Designing a nanobody against a DUF3781 protein

The target is a bacterial DUF3781 domain-containing protein: MNADHELLKNLDRLHTTELGIKRIKRNLSLDTDNVVDWCKTEINSANAVIIRNGKNWYVNVDNCIITINAYSYTIITAHKEN

The starting nanobody, numbered sequentially along its chain: QVQLQESGGGLVQAGGSLRLSCAASGRTSSLKVMGWFRQAPGKEREFVTAISYSGYFTNYADSVKGRFTISRDNAKNTAYLQMNSLKPEDTAVYYCAGQGRRSPGSRLRETYWGQGTQVTVSS

This is the structural model for those sequences.
């Protein structure tokens, strides 16, 4: 349950693809110029719950789930949990 | 501040089922996540499953997907692990775990652990 230490130490490595940016903005209805920075802020929230499962971290915060590959630090997607 | 007490472990034949319970007491409103880990002799403790307070976020290790189901009853402050189609490889001490929110500015949060309950699956 201490996987959040590893992710939080390495937030500067986070990135995503052009398609990932479009998908995250659509899924969350975001109007930000920087989706990756938005994700970093949410992941760093005191209320964020970070779970490592297999190759991914799953971050639950503010009714959102952010999925991150733990090897490449690629933000795969983010969406509302419902 | 939070105490976790597991129950439901035991000996079962391969293919059988068990249901584990984890009752939380104390400042249980601080628990954002409850989950299960397991440790077989000579191995590191490994993640099995976790569930958020809302119940909408669930996660399962690949080795148990489709066979294990986590749930929680927030009125009883209890998490459950239904284990079906058990295999000898599932033999381990199963630990309930809980996590609250981080303190502002801290990267560490309290992780609460139960005492563990033995699950033995015979072939």
């Amino acid at each position: 349950m201490n996987a959040d230490h590893e992710l939080l130490k390495n937030l500067d490595r986070l990135h995503t693809t052009e398609l990932g940016i479009k998908r995250i903005k659509r899924n969350l209805s975001l109007d930000t110029d920087n989706v990756v920075d938005w994700c970093k802020t949410e992941i760093n929230s005191a209320n964020a719950v970070i779970i490592r499962n297999g190759k991914n971290w799953y971050v639950n915060v503010d009714n959102c789930i952010i999925t991150i590959n733990a090897y490449s630090y690629t933000i795969i997607t983010a969406h509302k949990e419902n | 501040q939070v105490q976790l007490q597991e129950s439901g472990g035991g000996l079962v034949q391969a293919g059988g089922s068990l249901r584990l319970s984890c009752a939380a007491s104390g400042r249980t409103s601080s628990l954002k996540v409850m989950g299960w880990f397991r440790q077989a002799p000579g191995k590191e403790r490994e993640f099995v499953t976790a569930i958020s307070y809302s119940g909408y976020f669930t996660n399962y290790a690949d080795s148990v997907k489709g066979r294990f189901t986590i749930s929680r009853d927030n009125a009883k402050n209890t998490a459950y692990l239904q284990m079906n189609s058990l295999k000898p490889e599932d033999t381990a001490v199963y630990y309930c775990a809980g996590q609250g929110r981080r303190s502002p500015g801290s990267r560490l949060r309290e992780t609460y652990w139960g005492q563990g309950t033995q699950v033995t699956v015979s072939s």

All structures and binding effects described here come from computation, not from measurement.

The first trial makes the change R101D in the nanobody's CDR3. What does reversing this charge do? Result: the variant ranks worse than the starting design, which remains the incumbent. Neither has a reliable placement on the target, so contacts cannot explain the difference.

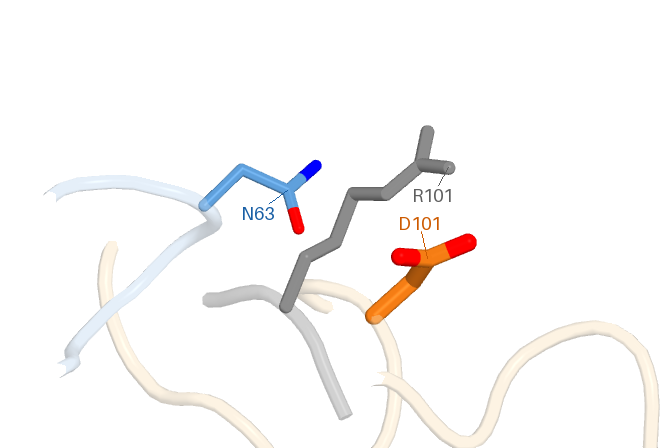
R101D near target N63, with the old binder overlaid on the new pose; in close-ups the old side chain is gray, the new one orange and target residues blue. Each close-up shows one of several predicted models, with close polar atoms joined by dashes; the text goes by what most predictions agree on, which may be fewer bonds.

How does S52I fare, replacing a small polar CDR2 residue with a branched hydrophobic one? Result: the ranking is about the same, and the incumbent stays. The binding position is uncertain with either side chain.

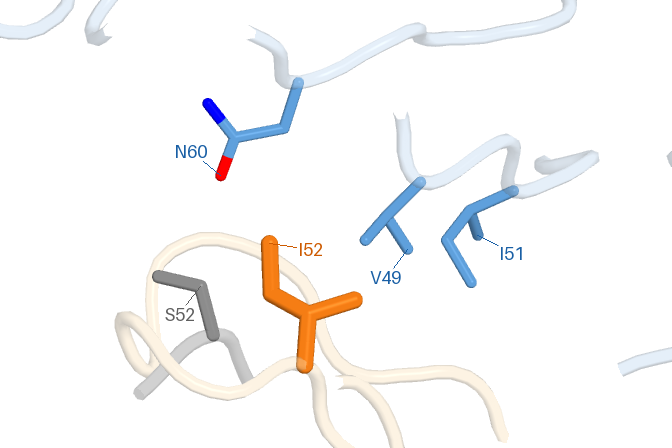
S52I with target V49, I51 and N60.

What happens when F57N exchanges an aromatic ring in CDR2 for an amide? Result: predicted affinity decreases. There is still no dependable model of the complex from which to read a cause.

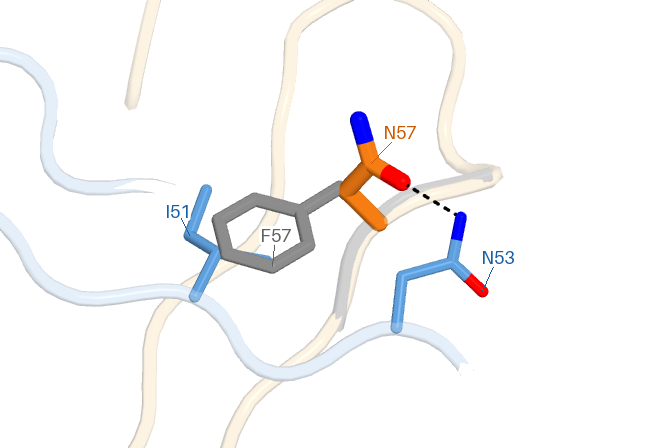
F57N with target I51 and N53, the old binder overlaid on the new pose.

What about A97F, which adds a ring at the base of CDR3? Result: it ranks worse. The pose remains unresolved, leaving the loss unexplained.

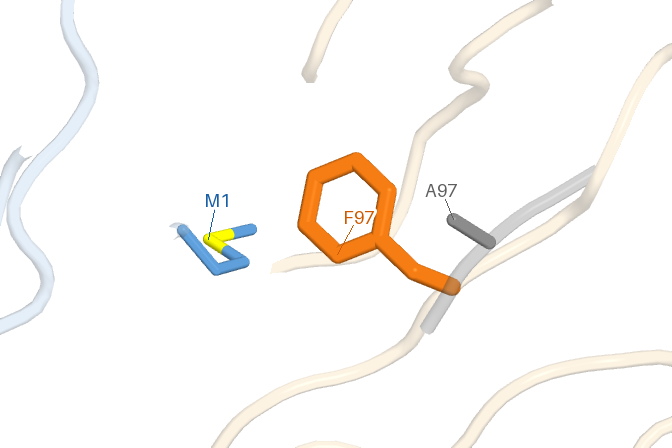
A97F with target M1.

How does the design respond to Y56G, which removes a CDR2 side chain? Result: predicted affinity increases greatly, and this becomes the incumbent. A credible pose appears, with the G56 backbone hydrogen-bonded to that of target N82. Glycine may let the loop bend or approach the target's C-terminal end in a way tyrosine hinders.

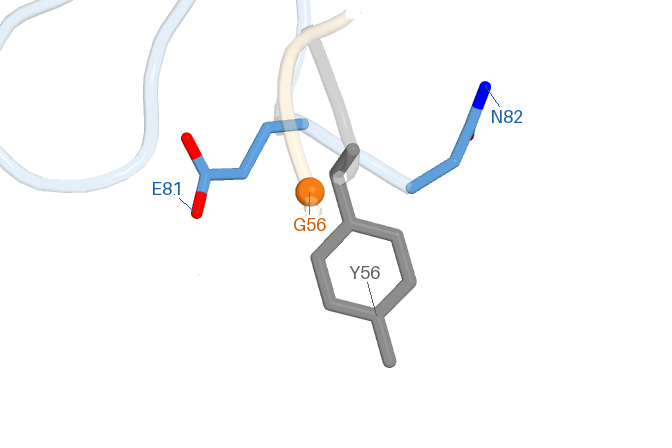
Y56G with target E81 and N82.

With G56 in place, what does trimming CDR1 by V33A do? Result: it ranks far better and is carried forward. Alanine rests against target V49, as valine did. Elsewhere, binder A97 leaves target M1, while binder A50 meets target I51, binder Q99 hydrogen-bonds to the backbone of target I50, and binder R109 packs against target D4. The smaller side chain probably lets the nanobody sit more snugly on the target strand spanning V49 to I51.

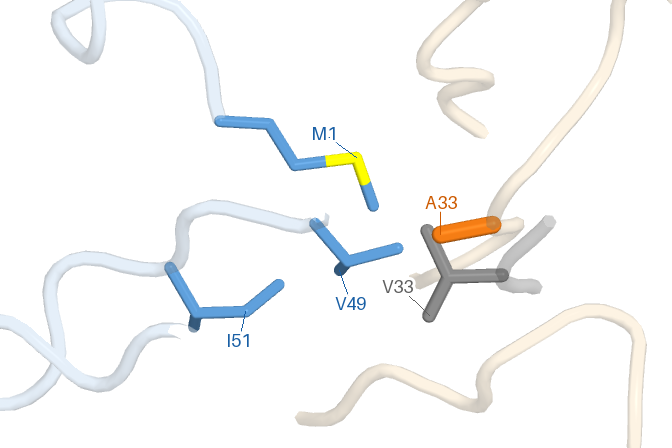
V33A with target M1, V49 and I51.

What follows from R109L, a swap from charged to hydrophobic in CDR3? Result: predicted affinity increases, giving an incumbent with Y56G+V33A+R109L. Arginine made a salt bridge with target D4 and a hydrogen bond to the backbone of target A48. Leucine instead packs against target H5 and I50, and binder R107 gains contacts with target D4 and L8, plus a backbone hydrogen bond with H5. This packing seems to outweigh the lost polar bonds, perhaps because exposed salt bridges must compete with water.

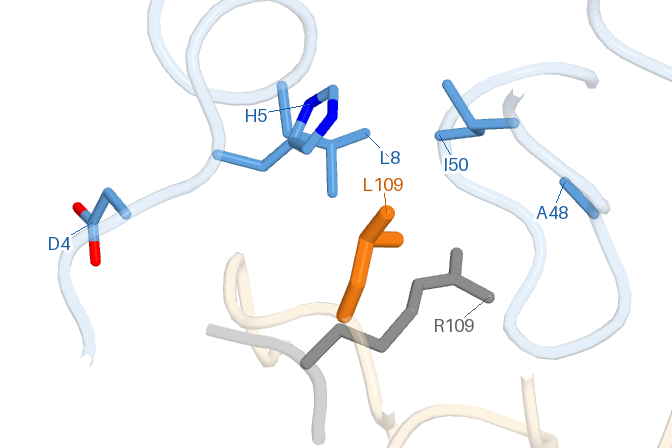
R109L with target D4, H5, L8, A48 and I50.

How does shortening another CDR3 arginine, through R102S, turn out? Result: the variant ranks worse. R102 lies against target L8 and A46 and hydrogen-bonds to the backbone of target N44, S45 and A46. Serine keeps no lasting contact, presumably for lack of reach. Binder R101 picks up backbone bonds to target I43, N44 and S45, but gives up target A46 and N47.

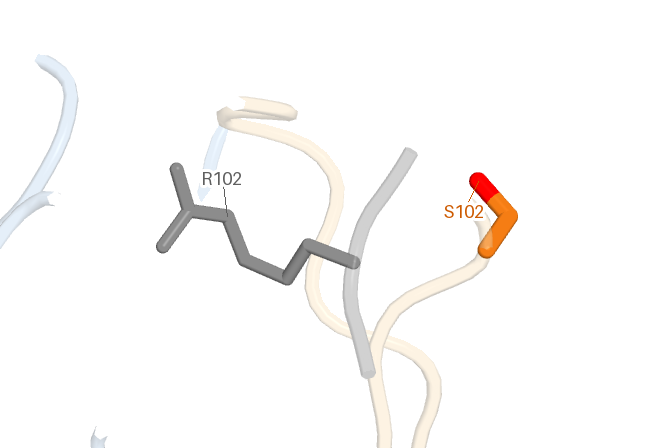
R102S, the old binder overlaid on the new pose, with no target residue near enough to draw.

What does G56D do by adding an acid to CDR2? Result: predicted affinity decreases sharply. G56 only grazes target E81, yet with aspartate the pose becomes unreliable. Repulsion from E81 could contribute, as could the loss of glycine's compactness and backbone freedom.

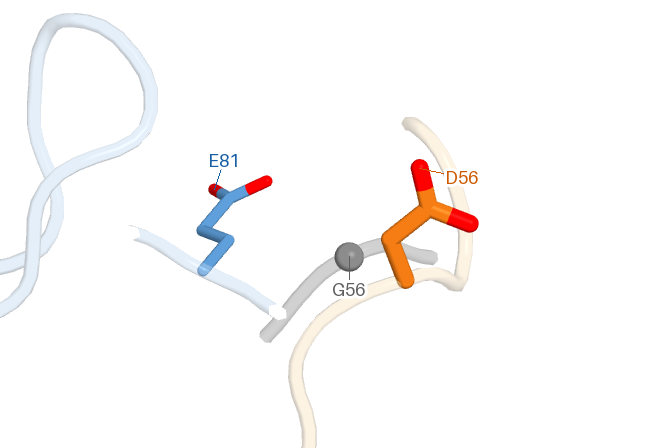
G56D with target E81, the variant overlaid on the earlier pose.

How much does the single hydroxyl added by A50S in CDR2 matter? Result: the design ranks far worse. The alanine methyl sits against target I51, whereas serine yields no trustworthy pose. A likely reason is that the hydroxyl would shed water beside a hydrophobic residue that offers no hydrogen bond in return.

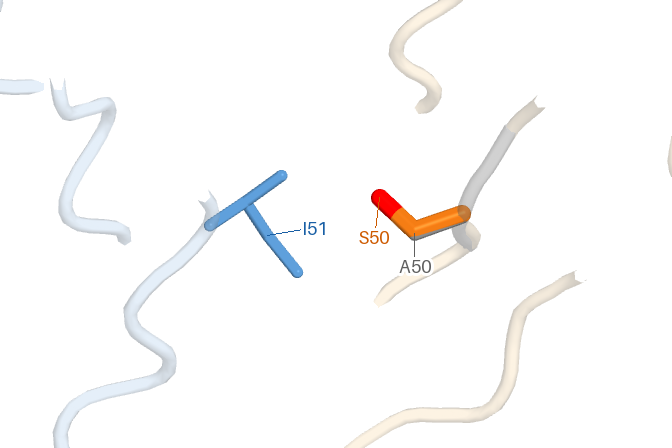
A50S with target I51, the variant overlaid on the earlier pose.

What happens if G56Y restores the original tyrosine in the current incumbent? Result: there is a large decrease in predicted affinity. Tyrosine merely brushes target E81 and N82, so the contacts explain little. Since both a neutral ring and an acid do poorly here, charge alone cannot be the cause; the loop seems to need glycine's size or flexibility.

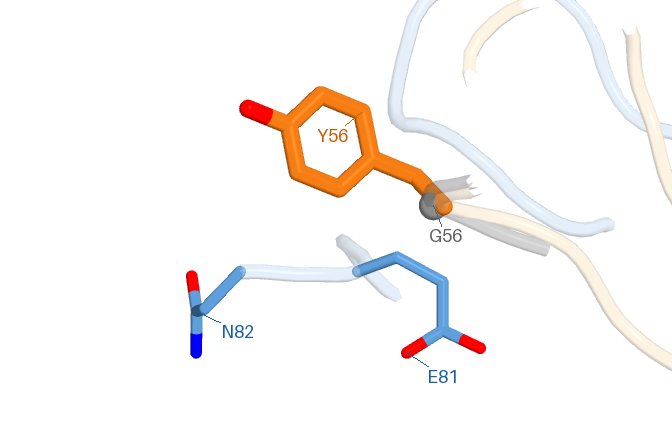
G56Y with target E81 and N82.

How does F57L compare, keeping this CDR2 position hydrophobic without the ring? Result: it ranks worse. Leucine touches the same target residues as phenylalanine: I51, Y58, N60 and I65. Binder S52 and S54 even gain hydrogen bonds to target N60, and S54 another to target E81. The contacts alone do not account for the loss, though a broad ring may cover this patch more fully.

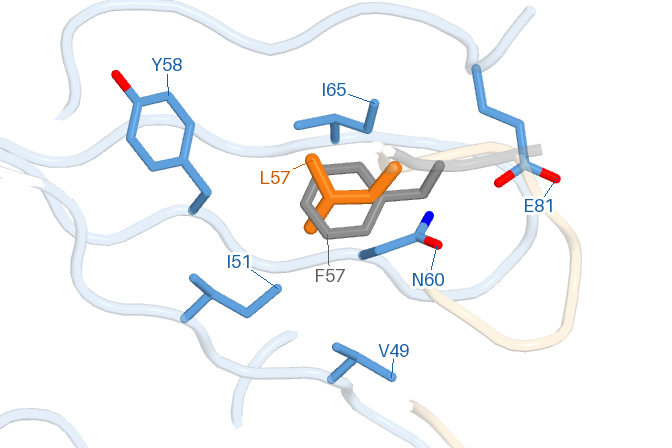
F57L with target V49, I51, Y58, N60, I65 and E81.

What is the effect of Q99R, a longer, charged side chain in CDR3? Result: predicted affinity decreases. Arginine preserves glutamine's hydrogen bond to the backbone of target I50 but no longer packs against target V49. Glutamine appears better sized to do both jobs.

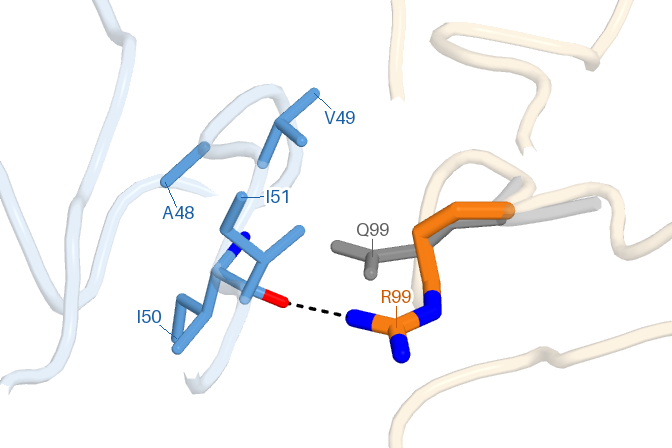
Q99R with target A48, V49, I50 and I51.

Where does L108Y, an aromatic change in CDR3, land? Result: it ranks about level, so the incumbent keeps leucine. Both side chains lie against target N2 and A3, and tyrosine adds packing and a hydrogen bond with target D4. There is evidently room for a ring, but extra contacts need not improve a design.

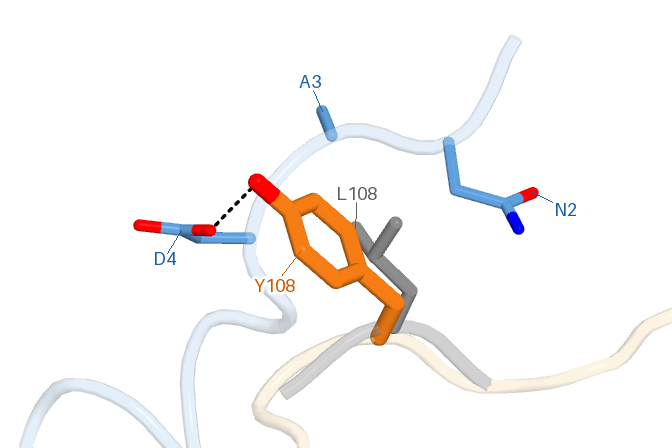
L108Y with target N2, A3 and D4.

What comes of placing an acid in CDR3 with S106D? Result: the variant ranks worse. Serine lightly touches target L8; aspartate has no consistent partner, and the nanobody shifts. Binder Q99 and L109 gain contacts with target D4, but binder R107 loses D4, binder R102 loses target L8, and binder N59 loses target Y58. The charge may act indirectly, by rearranging this arginine-rich loop.

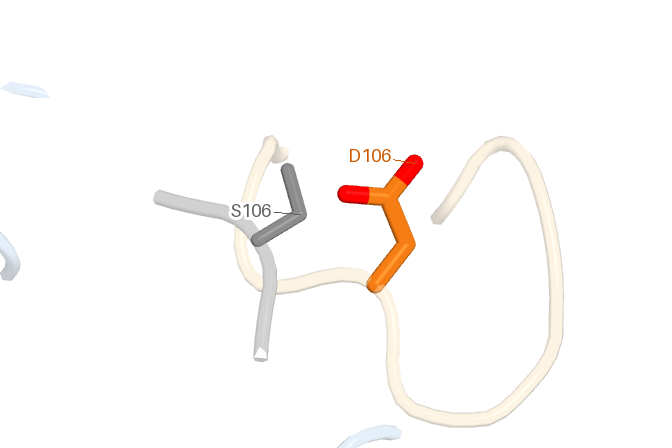
S106D, with no target residue near enough to draw.

How does enlarging the CDR1 alanine with A33L play out? Result: predicted affinity decreases steeply. Leucine reaches target I51 as well as V49, but binder K32 and R101 both lose their hydrogen bonds to target N47, and binder R102 leaves target L8. Alanine outranks both valine and leucine, suggesting that bulk here disturbs the surrounding fit.

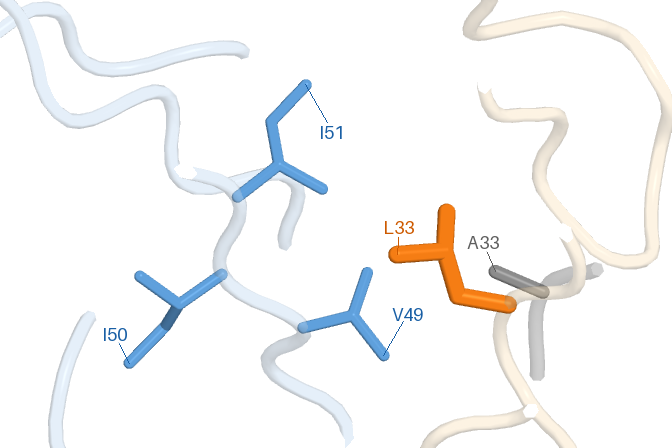
A33L with target V49, I50 and I51.

What does S52L do in the incumbent's CDR2? Result: it ranks worse. Serine only skims target N60, while leucine packs against both N60 and target V49. However, binder F57 loses its contact with N60, and binder K32 trades its hydrogen bond to target N47 for packing on V49. Leucine seems to displace useful neighbours. The neutral showing of isoleucine came before there was a settled interface to disturb.

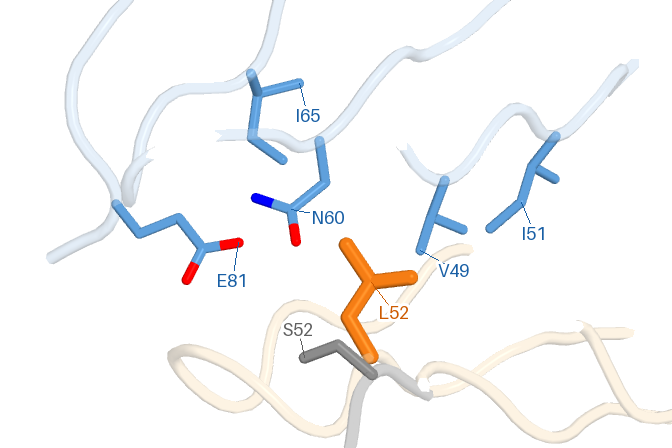
S52L with target V49, I51, N60, I65 and E81.

What happens when F57R puts a positive charge in place of the CDR2 ring? Result: it ranks far worse. Phenylalanine covers target I51, Y58, N60 and I65, but with arginine the complex cannot be placed reliably. This mostly hydrophobic patch probably suits a charged group poorly, and asparagine and leucine also fell short of phenylalanine.

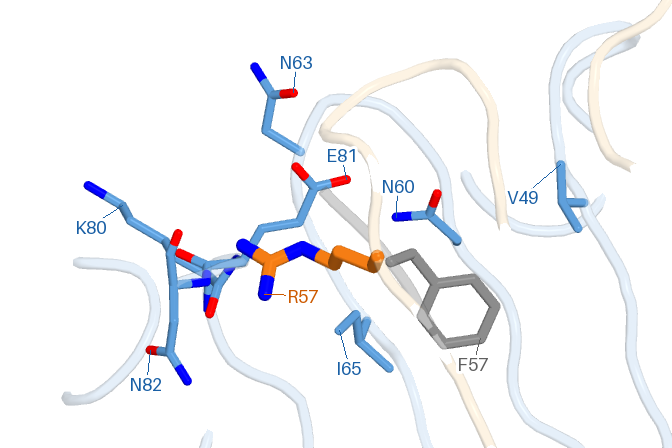
F57R with target V49, N60, N63, I65, K80, E81 and N82, the variant overlaid on the earlier pose.

How does L108I fare, changing only the branching of a CDR3 side chain? Result: a large decrease in predicted affinity. Isoleucine does not hold leucine's contacts with target N2 and A3, and the pose moves. Binder N59, Q99 and R101 lose contacts with target Y58, V49 and N47, respectively. Since the larger tyrosine is tolerated, branching next to the backbone is a likelier problem than size.

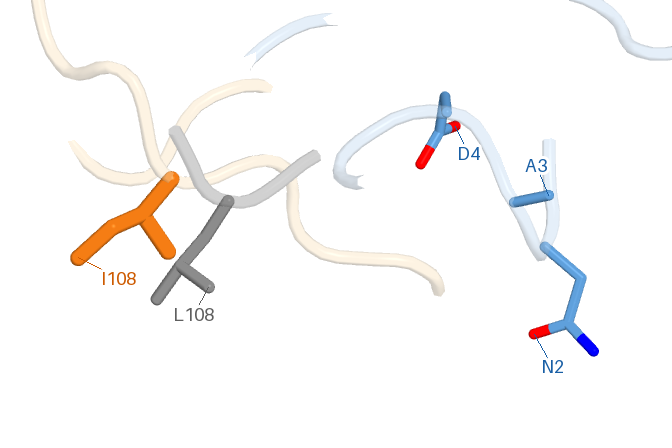
L108I with target N2, A3 and D4.

The best design overall carries Y56G+V33A+R109L, ranks far better than the start and has a confidently predicted interface: QVQLQESGGGLVQAGGSLRLSCAASGRTSSLKAMGWFRQAPGKEREFVTAISYSGGFTNYADSVKGRFTISRDNAKNTAYLQMNSLKPEDTAVYYCAGQGRRSPGSRLLETYWGQGTQVTVSS

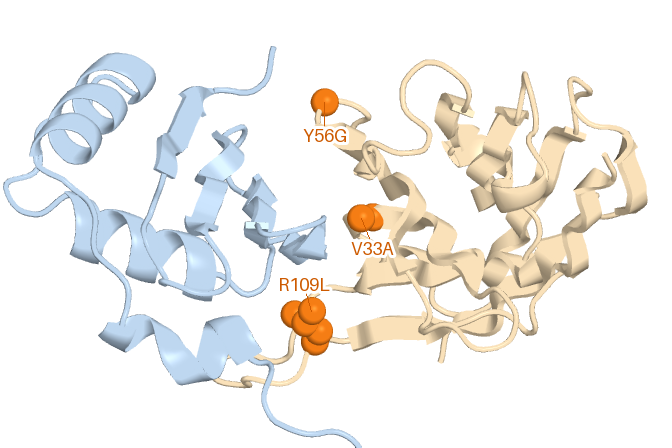
The final complex, with the target pale blue, the binder pale orange and side chains that differ from the start shown as orange spheres.

The predictions favor a close fit along the target strand from V49 to I51. On the binder, that means alanines at 33 and 50, glutamine at 99 to bond with the strand's backbone, and phenylalanine at 57 over target I51, Y58, N60 and I65. Nearby, they favor glycine at 56 and a small serine at 52. Binder F47, N59 and Y60, none of them varied, extend the interface to target N53.

In CDR3, the predictions favor arginine at 102 to reach the backbone of target N44 to A46, leucine or tyrosine at 108 against target N2 and A3, and leucine at 109 against target H5 and I50. Binder R107 also lies along the target's N-terminal region, while binder K32 and R101 hydrogen-bond to target N47.

They disfavor bulk at binder 33, a side chain at 56, polar replacements at 50 or 57, leucine at 52, arginine at 99, aspartate at 106 and isoleucine at 108. Against this target, an added contact is worth little if it displaces those around it.